The binder, an antibody Fv, covered a largely helical face of a DUF982 domain-containing protein from an unclassified Rhizobium. That surface combined a hydrophobic patch with acidic and basic side chains and a stretch of loop. Every complex here was modelled, and every binding outcome is a prediction from those models rather than a measurement.

Target sequence: MDKNYWPDPVALKLPELGIRTVENTYDAAAYLMEEWPVDHGEAYDRALRMCLLSIRGKKQPATARRAFIDAANEAHIHIKLAA

Starting design: VH: EVQLVESGGGLVQPGGSLRLSCAASGFRLRAFQIHWVRQAPGKGLEWVASIYPALDEISYADSVKGRFTISADTSKNTAYLQMNSLRAEDTAVYYCARLRMSFPGSRSETLLFDYWGQGTLVTVSS VL: DIQMTQSPSSLSASVGDRVTITCRASQSIGNYLAWYQQKPGKAPKLLIYSASSLQSGVPSRFSGSRSGTDFTLTISSLQPEDFATYYCQQTYRDGVATFGQGTKVEIK

Backbone model:
């Protein structure tokens, strides 16, 4: 049972890791915590917060996914949304 | 190279105040829980307080509530422990430690202290 | 609050002995338990997480197990560098940490 699953994955090109596909909030949080190219920003802070709250069941996975996309845009990370 | 460095310890009289610092490097402090854990001479580990900057969450042990205040300045990547109304029983080495959520194969949440500072000694005596 | 009761408080053992240390949680905490080793004058070092998972770089003579709310750290063949104090710690309740009282392992 994976209540943090994203039916519509997000593909992004990370500077150090290359292309990665994010399919759930756990992986999104891990990238924000460990592999993000910037260490601050309004969208970054919101994405971290929304992902952590979603993992706790306090926010919907879709909210975390939208915030993650906004953080990628803020960091100028190339993203491709799944069809 | 994750590193935590405590400072601000020293000798203080009962009723006095000290502020401890925990300077973090090699990771973004705002993304992790920072905990203060103390150890009185010859005694075990006692948890004191925690802060989770990403969620604006703070917790205290009952023994320090109302006397200690934990805070963080994420722009300086530093956490603080303001200690007021100090008592002899507060004498201890104070460690700061990073608690990191891990996602093992089943994606269950596992909280563990993966990095500790060297500790700073606080002595409260007349 | 979750309380961790660790036993024994100390033990004496010889190199090569099998050592068992027990930690009991006051309520169910699943596998959210860690074991730490601390040598005098040093910060604690993580040995076991998630009750039974061995931290990278920790020798295989260390193992952890769980039965209900009872957790066990075992050192299968004690080595000279294993004389230290060992702590369990629950990680179940977010934002709060609770340690056992410690077990000092001394040379017999």
């Amino acid at each position: 049972m994976d209540k943090n699953y994203w039916p519509d994955p997000v593909a992004l090109k990370l500077p150090e890791l290359g292309i990665r596909t994010v399919e759930n909030t756990y992986d999104a949080a891990a990238y924000l915590m460990e592999e993000w190219p910037v260490d601050h920003g309004e969208a970054y802070d919101r994405a971290l917060r929304m992902c952590l709250l979603s993992i706790r069941g306090k926010k919907q996975p879709a909210t975390a996914r939208r915030a993650f996309i906004d953080a990628a845009n803020e960091a100028h990370i190339h993203i491709k949304l799944a069809a | 190279e994750v590193q935590l460095v405590e400072s601000g310890g020293g000798l203080v009289q009962p009723g006095g105040s000290l502020r401890l610092s925990c300077a973090a490097s090699g990771f973004r402090l705002r993304a992790f829980q920072i905990h203060w854990v103390r150890q009185a001479p010859g005694k075990g580990l006692e948890w004191v307080a925690s802060i989770y900057p990403a969620l604006d969450e703070i917790s205290y042990a009952d023994s320090v509530k109302g006397r200690f205040t934990i805070s963080a300045d994420t722009s300086k990547n530093t956490a603080y422990l303001q200690m007021n109304s100090l008592r002899a029983e507060d004498t201890a080495v104070y460690y700061c430690a990073r608690l990191r959520m891990s996602f093992p194969g089943s994606r269950s949440e596992t909280l563990l202290f993966d990095y500790w500072g060297q500790g700073t000694l606080v002595t409260v005596s007349s | 609050d979750i309380q961790m009761t660790q036993s024994p408080s100390s033990l004496s053992a010889s190199v090569g002995d099998r050592v068992t240390i027990t930690c009991r949680a006051s309520q169910s905490i699943g596998n959210y338990l860690a074991w730490y080793q601390q040598k005098p004058g040093k910060a604690p070092k993580l040995l076991i997480y998630s009750a039974s998972s061995l931290q990278s770089g920790v020798p295989s003579r260390f193992s952890g197990s769980r039965s209900g709310t009872d957790f066990t750290l075992t050192i299968s063949s004690l080595q000279p560098e294993d004389f230290a104090t060992y702590y369990c710690q629950q990680t179940y309740r977010d934002g709060v940490a609770t340690f056992g009282q410690g077990t000092k392992v001394e040379i017999k």

Numbering runs sequentially along each chain rather than following an antibody scheme. The starting design served as the first lead.

## Step 1: VH 57

VH E57->M replaced a CDR-H2 glutamate that formed a salt bridge with target R56. With this substitution, binding was predicted to weaken sharply, and the starting design stayed. The variant had no reliable placement on the target, probably because neutral methionine could not answer the arginine's charge.

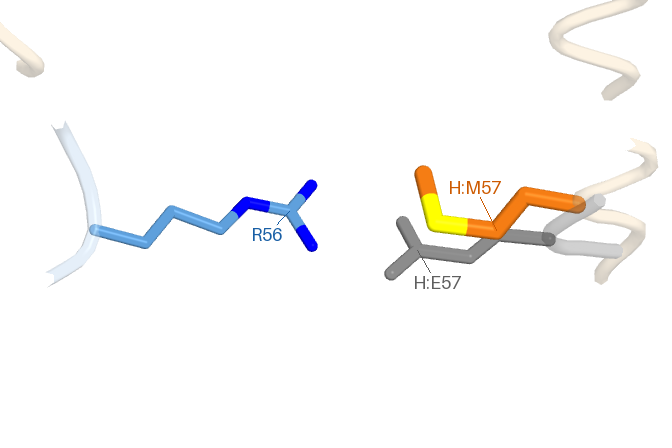
VH E57->M laid onto the earlier pose beside target R56, with the old side chain gray, the new one orange and the target blue. Only one of the repeated predictions is pictured each time, with dashes for its possible hydrogen bonds; the discussion ignores those that don't recur across predictions.

## Step 2: VH 32, 105 and 110

In VH F32->Y/G105->F/T110->S, F32 had rested on target M33, while the two CDR-H3 residues had no steady contact. The set made predicted binding stronger and became the current lead.

Y32 kept M33 and added a hydrogen bond to target E34, F105 settled against target Y26 and I55, and S110 stayed free. VH M101 and P104 gained packing, although VH R100 lost its salt bridge to E34. The added hydroxyl and wider hydrophobic cover were both plausible contributors.

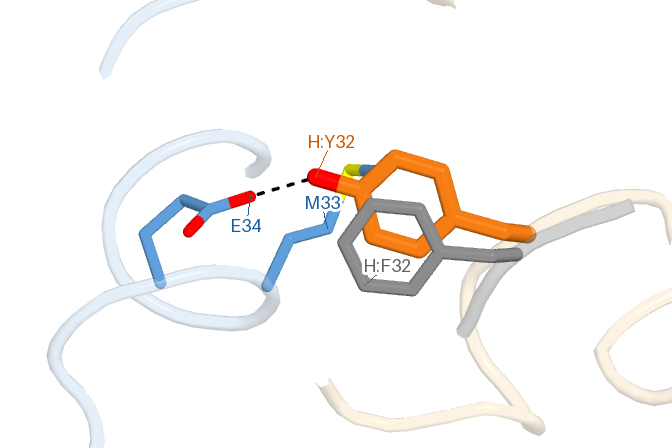
VH F32->Y with target M33 and E34.

## Step 3: VH 28, 55 and 103

VH R28->L/L55->D/F103->V touched all three VH loops. R28 had hydrogen-bonded to target Y44 and the backbone of W36 and V38. L55 had lain against target R49, L52 and L53, and F103 against Y26, A29, A30 and M33.

Predicted affinity fell steeply, and the lead stood. No convincing complex emerged. Lost hydrogen bonds, a carboxylate beside leucines or the smaller valine could each have been responsible.

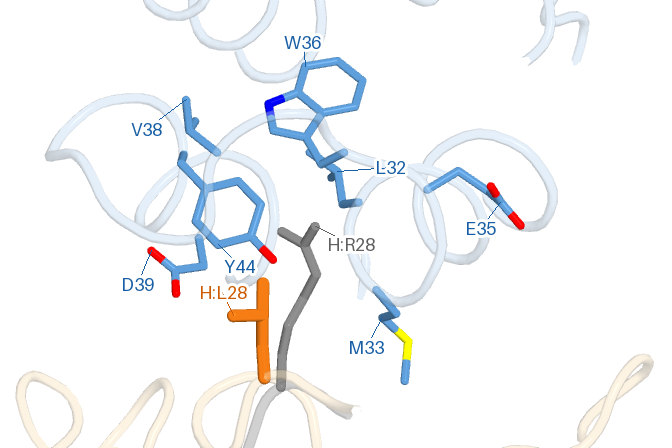
VH R28->L laid onto the earlier pose, with target M33, W36, V38, D39 and Y44 among its neighbours.

## Step 4: VH 28, 55 and 104

VH R28->Y/L55->F/P104->A revisited the same arginine and leucine, along with a proline that touched target Y26. The binding prediction came out far below the current lead, which was kept.

The model found no dependable pose. Tyrosine presumably could not reproduce arginine's spread of hydrogen bonds, though a bulkier residue 55 or a looser CDR-H3 might also have mattered.

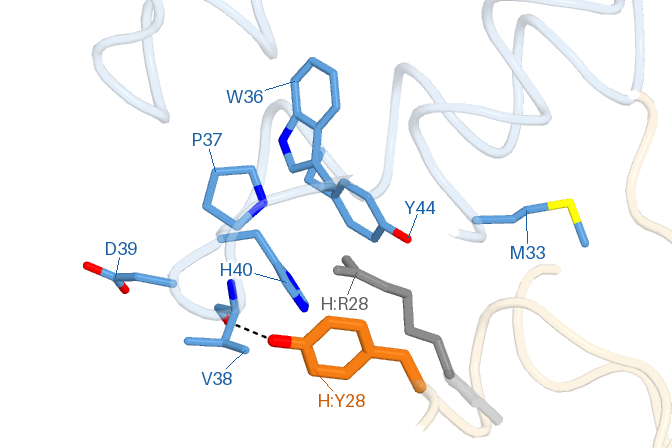
VH R28->Y near target W36, V38, D39 and Y44.

## Step 5: VH 101, VL 92 and 93

VH M101->I came with VL Y92->K/R93->T. Only M101 had a steady contact, with target M33. With these in place, binding was predicted to improve, and the variant took over as the current lead.

I101 still met M33, and neither VL residue engaged the target. VH F103 gained target E34 and VH R107 paired with target D2, while VH P104 left Y26. The benefit may have come indirectly through loop shape, and no single substitution could be credited.

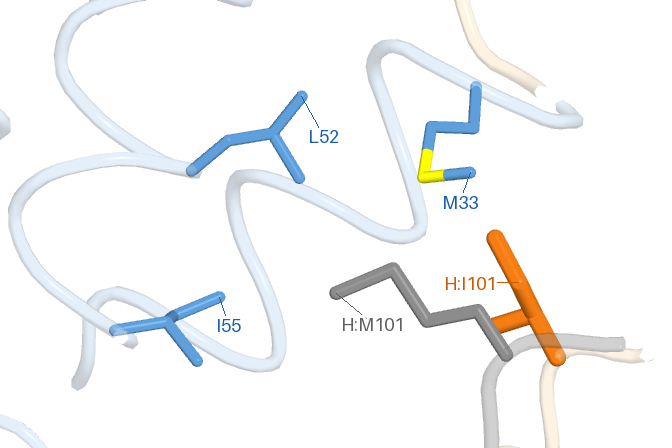
VH M101->I with target M33, L52 and I55.

## Step 6: VH 52, 57 and 103

In VH Y52->K/E57->D/F103->Y, Y52 had packed against target L52, E57 had paired with R56, and F103 had covered A30, M33 and E34. The combination made predicted binding much weaker and was dropped.

It gave no trustworthy pose. Lysine brought positive charge toward a basic region, aspartate shortened the reach to R56, and tyrosine added a hydroxyl near hydrophobic surface; any of these might have hurt.

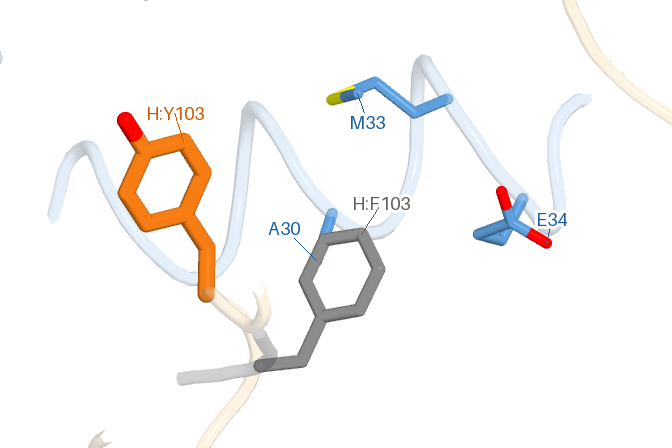
VH F103->Y laid onto the earlier pose, with target A30, M33 and E34.

## Step 7: VH 30, 55 and 107

VH R30->H/L55->W/R107->S altered two salt bridges, R30 to target D45 and R107 to D2. R30 had also bonded to the target D39 backbone and touched H40, Y44 and L48, while L55 lay along R49, L52, L53 and R56.

Computed affinity dropped heavily, leaving the lead unchanged. The variant could not be placed with confidence. Histidine probably lacked the reach and charge for D45, and tryptophan may have crowded the helix.

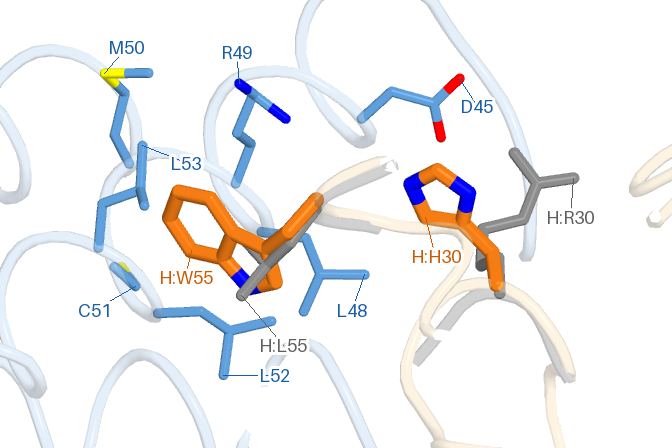
VH R30->H/L55->W laid onto the earlier pose, near target D45, L48, R49, L52 and L53.

## Step 8: VH 30, 55 and 105

VH R30->W/L55->D/F105->L changed the same R30 and L55, plus the ring covering target Y26, A29, M33 and I55. The predicted verdict was far weaker binding, so the lead stayed.

Again there was no credible pose. Aspartate at 55 might have paired with a target arginine, but it gave up leucine packing, and tryptophan could not replace the D45 salt bridge. Their separate costs remained unknown.

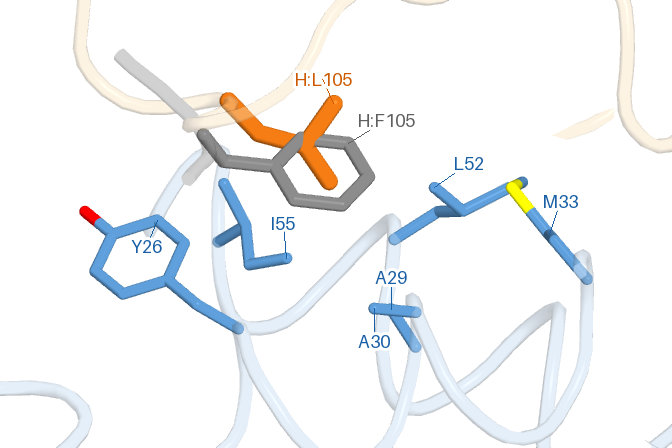
VH F105->L with target Y26, A29, M33 and I55 among the residues drawn.

## Step 9: VH 54

VH A54->E enlarged a residue that sat against target L48 and hydrogen-bonded to R49 through the backbone. Once glutamate was introduced, binding was predicted to weaken greatly, and the substitution was discarded.

No reliable complex formed in the model. Despite the positive charge on R49, this spot likely had room only for a small side chain.

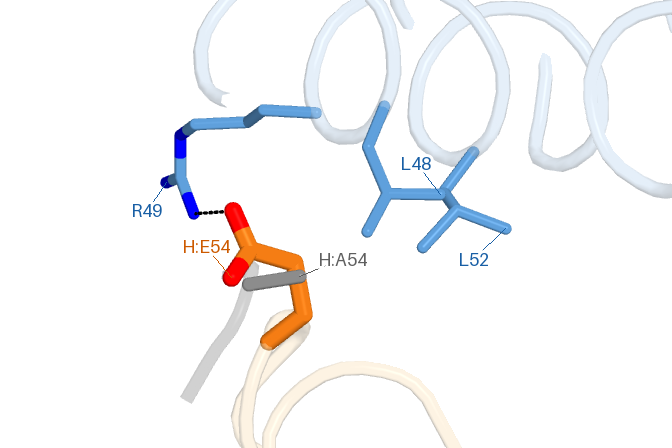
VH A54->E with target L48, R49 and L52.

## Step 10: VH 105, 109 and 112

In VH F105->L/E109->R/L112->G, F105 had covered the hydrophobic patch, E109 had formed a salt bridge with target R56, and L112 had no steady contact. These made predicted binding weaker and were not kept.

L105 held target Y26 and A29 but lost M33 and I55, and R109 found no partner. VL D94 picked up R56, while VH R107 let go of D2. Thinner packing and the charge reversal probably shared the cost.

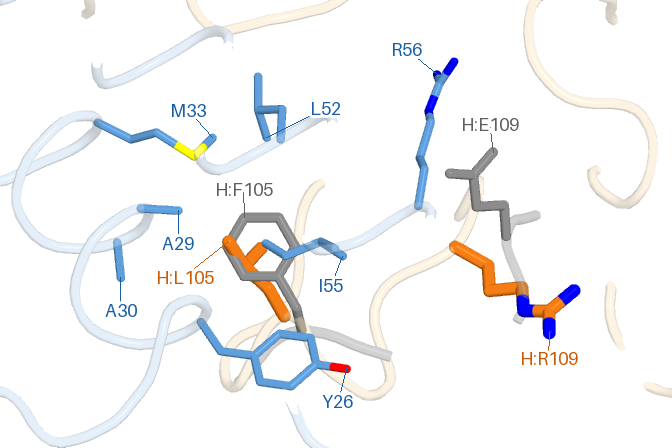
VH F105->L/E109->R near target Y26, A29, M33, I55 and R56.

## Step 11: VH 30, 105 and 109

VH R30->F/F105->N/E109->Q replaced the partners of target D45, the hydrophobic patch and R56, respectively. As a result, predicted affinity decreased, and the current lead remained.

F30 leaned on target D45 and L48 without a salt bridge, and neither N105 nor Q109 held a contact. The pose survived, so R30 seemed helpful rather than indispensable for docking.

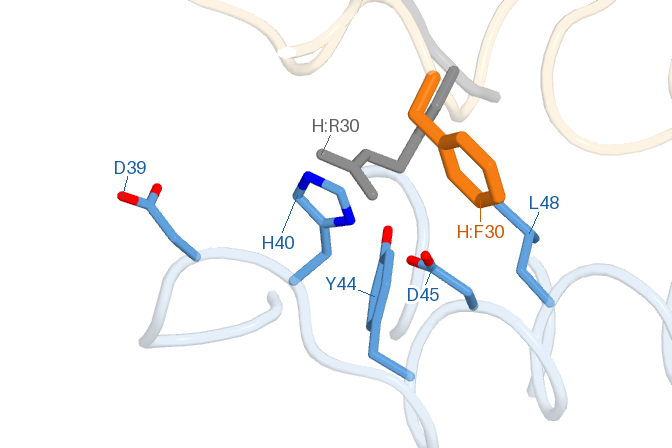
VH R30->F with target D39, H40, Y44, D45 and L48.

## Step 12: VH 101 and 103, VL 93

VH I101->P/F103->I was combined with VL T93->R. I101 had touched target M33, F103 had touched A30, M33 and E34, and T93 had been free. Binding was predicted to be weaker than for the current lead, which stayed.

P101 only grazed M33. I103 moved onto target Y26, A29, A30 and I55, apparently displacing VH F105 from most of its contacts. VL R93 sat near target R56, where repulsion may have added to the loss.

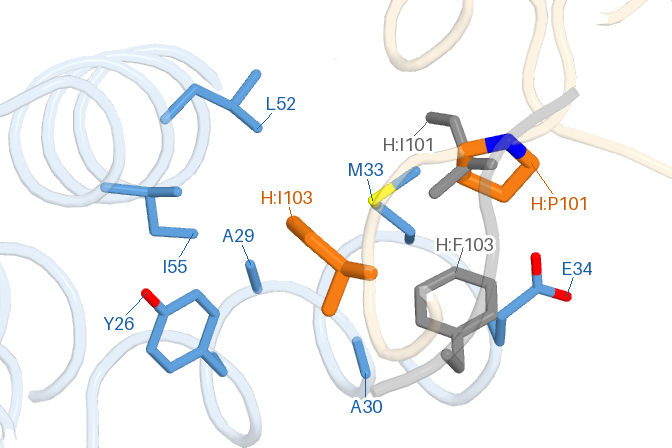
VH I101->P/F103->I near target Y26, A29, A30, M33 and I55.

## Step 13: VL 97

VL A97->P changed a CDR-L3 residue with no steady target contact. With proline there, binding was predicted to stay about the same, and the lead was retained. P97 made no contact either. The salt bridge from VH R107 to target D2 disappeared, suggesting that it contributed little.

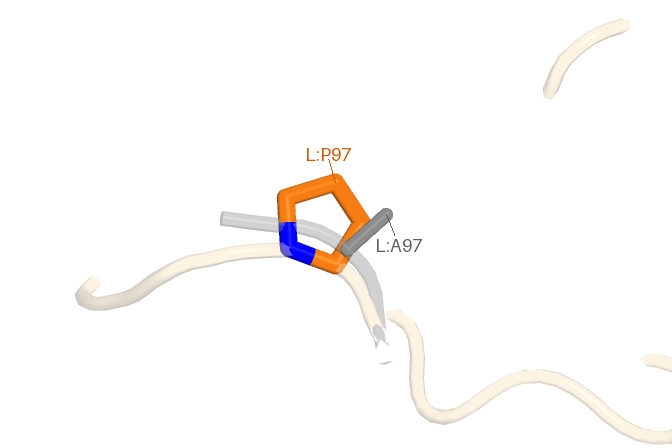
VL A97->P, with no target residue close enough to draw.

## Step 14: VH 31, 52 and 105

In VH A31->G/Y52->K/F105->L, A31 had nestled against target M33 and L48, Y52 against L52, and F105 across Y26, A29, M33 and I55. The trio made predicted binding far weaker and was set aside.

G31 scarcely reached M33, L105 again kept only Y26 and A29, and K52 came close to target R56. Charge repulsion probably compounded the lost packing.

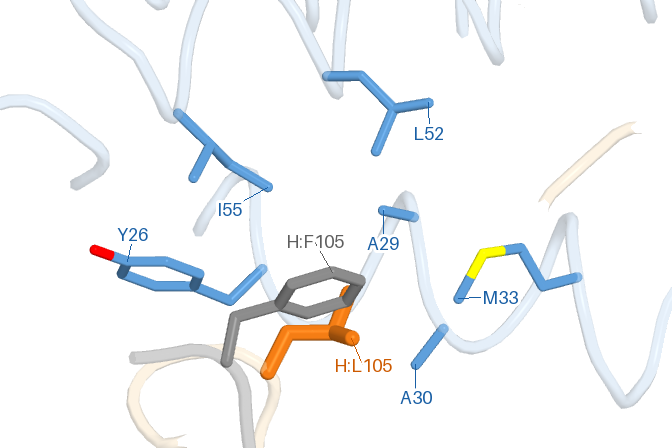
VH F105->L near target Y26, A29, M33 and I55.

## Step 15: VH 113

VH F113->K replaced a residue near the end of CDR-H3 that had no steady target contact. Predicted affinity increased, making this the current lead.

K113 did not touch the target either, but the pose shifted. VH F103 exchanged target A30 and E34 for Y26, A29 and I55, and VH F105 lost A29. Reseating the loop may have helped, though the contacts did not explain why lysine would do this.

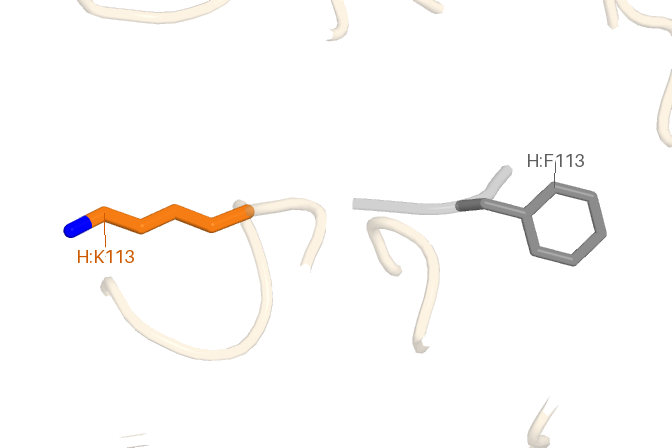
VH F113->K, with the old binder laid onto the new pose and no target residue close enough to draw.

## Step 16: VL 94

VL D94->W replaced an aspartate that lay against target R56 and formed a salt bridge with it. The prediction was for much weaker binding than the current lead, which was kept.

W94 packed against target L52 and R56, but VH A31 lost M33 and L48, and VH R28 lost its hydrogen bond to Y44. The indole likely sacrificed charge pairing while nudging CDR-H1 out of position.

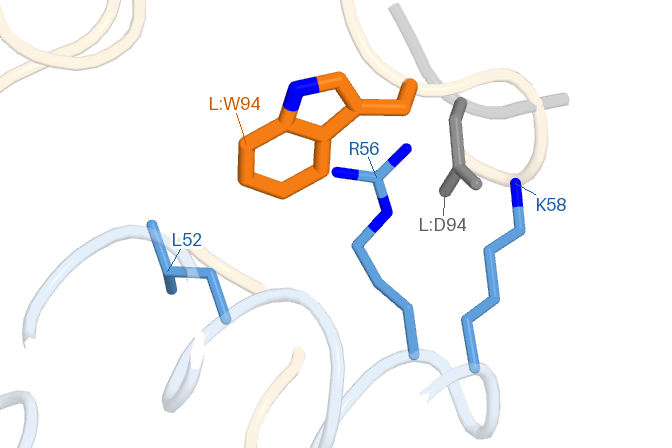
VL D94->W with target L52, R56 and K58.

## Step 17: VH 103

VH F103->L changed the ring now spanning target Y26, A29, M33 and I55. With leucine introduced, binding was predicted to weaken, and the lead stood.

L103 kept only Y26 and I55, and VH R28 lost contacts with target M33 and W36. Leucine seemed too small to span the patch.

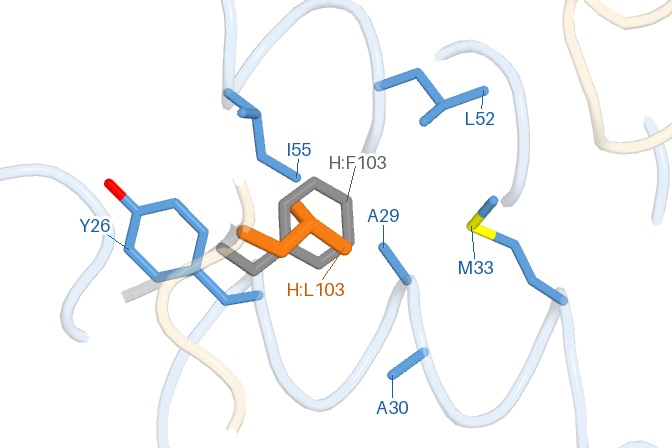
VH F103->L near target Y26, A29, M33 and I55.

## The final design

The best design was the step 15 lead, carrying VH F32->Y/M101->I/G105->F/T110->S/F113->K and VL Y92->K/R93->T. It was confidently modelled and predicted to bind far better than the start.

Final design: VH: EVQLVESGGGLVQPGGSLRLSCAASGFRLRAYQIHWVRQAPGKGLEWVASIYPALDEISYADSVKGRFTISADTSKNTAYLQMNSLRAEDTAVYYCARLRISFPFSRSESLLKDYWGQGTLVTVSS VL: DIQMTQSPSSLSASVGDRVTITCRASQSIGNYLAWYQQKPGKAPKLLIYSASSLQSGVPSRFSGSRSGTDFTLTISSLQPEDFATYYCQQTKTDGVATFGQGTKVEIK

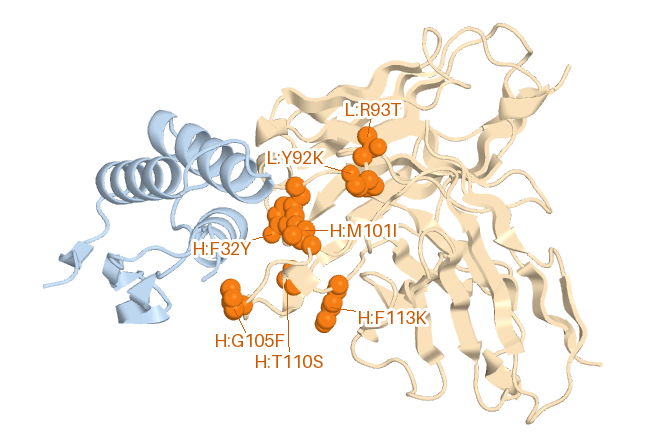
The final complex, with the target pale blue, the binder pale orange and side chains that differ from the start as orange spheres.

## What the target wants

The predictions favored broad hydrophobic cover of target Y26, A29, M33 and I55, best supplied by phenylalanine at VH 103. VH F105 featured in every improved lead, but had no steady contact in the final model. Beside this patch, target E34 took hydrogen bonds from VH Y32, S108 and S110.

On the target's loop and acidic side, the models favored arginines: VH R28 for the backbone from L32 to V38 and for Y44, and VH R30 for D45. Along target L48, L52 and L53, they favored small residues at VH 31 and 54, tyrosine at 52 and leucine at 55. Most of these were only changed in combination, so their individual weight was uncertain.

Target R56 was best met by carboxylates at VH 57 and VL 94. The clearest things to avoid, each predicted to weaken binding on its own, were hydrophobic replacements for those acids, glutamate at VH 54 and leucine at VH 103. Positive charge near R56 also looked unfavorable.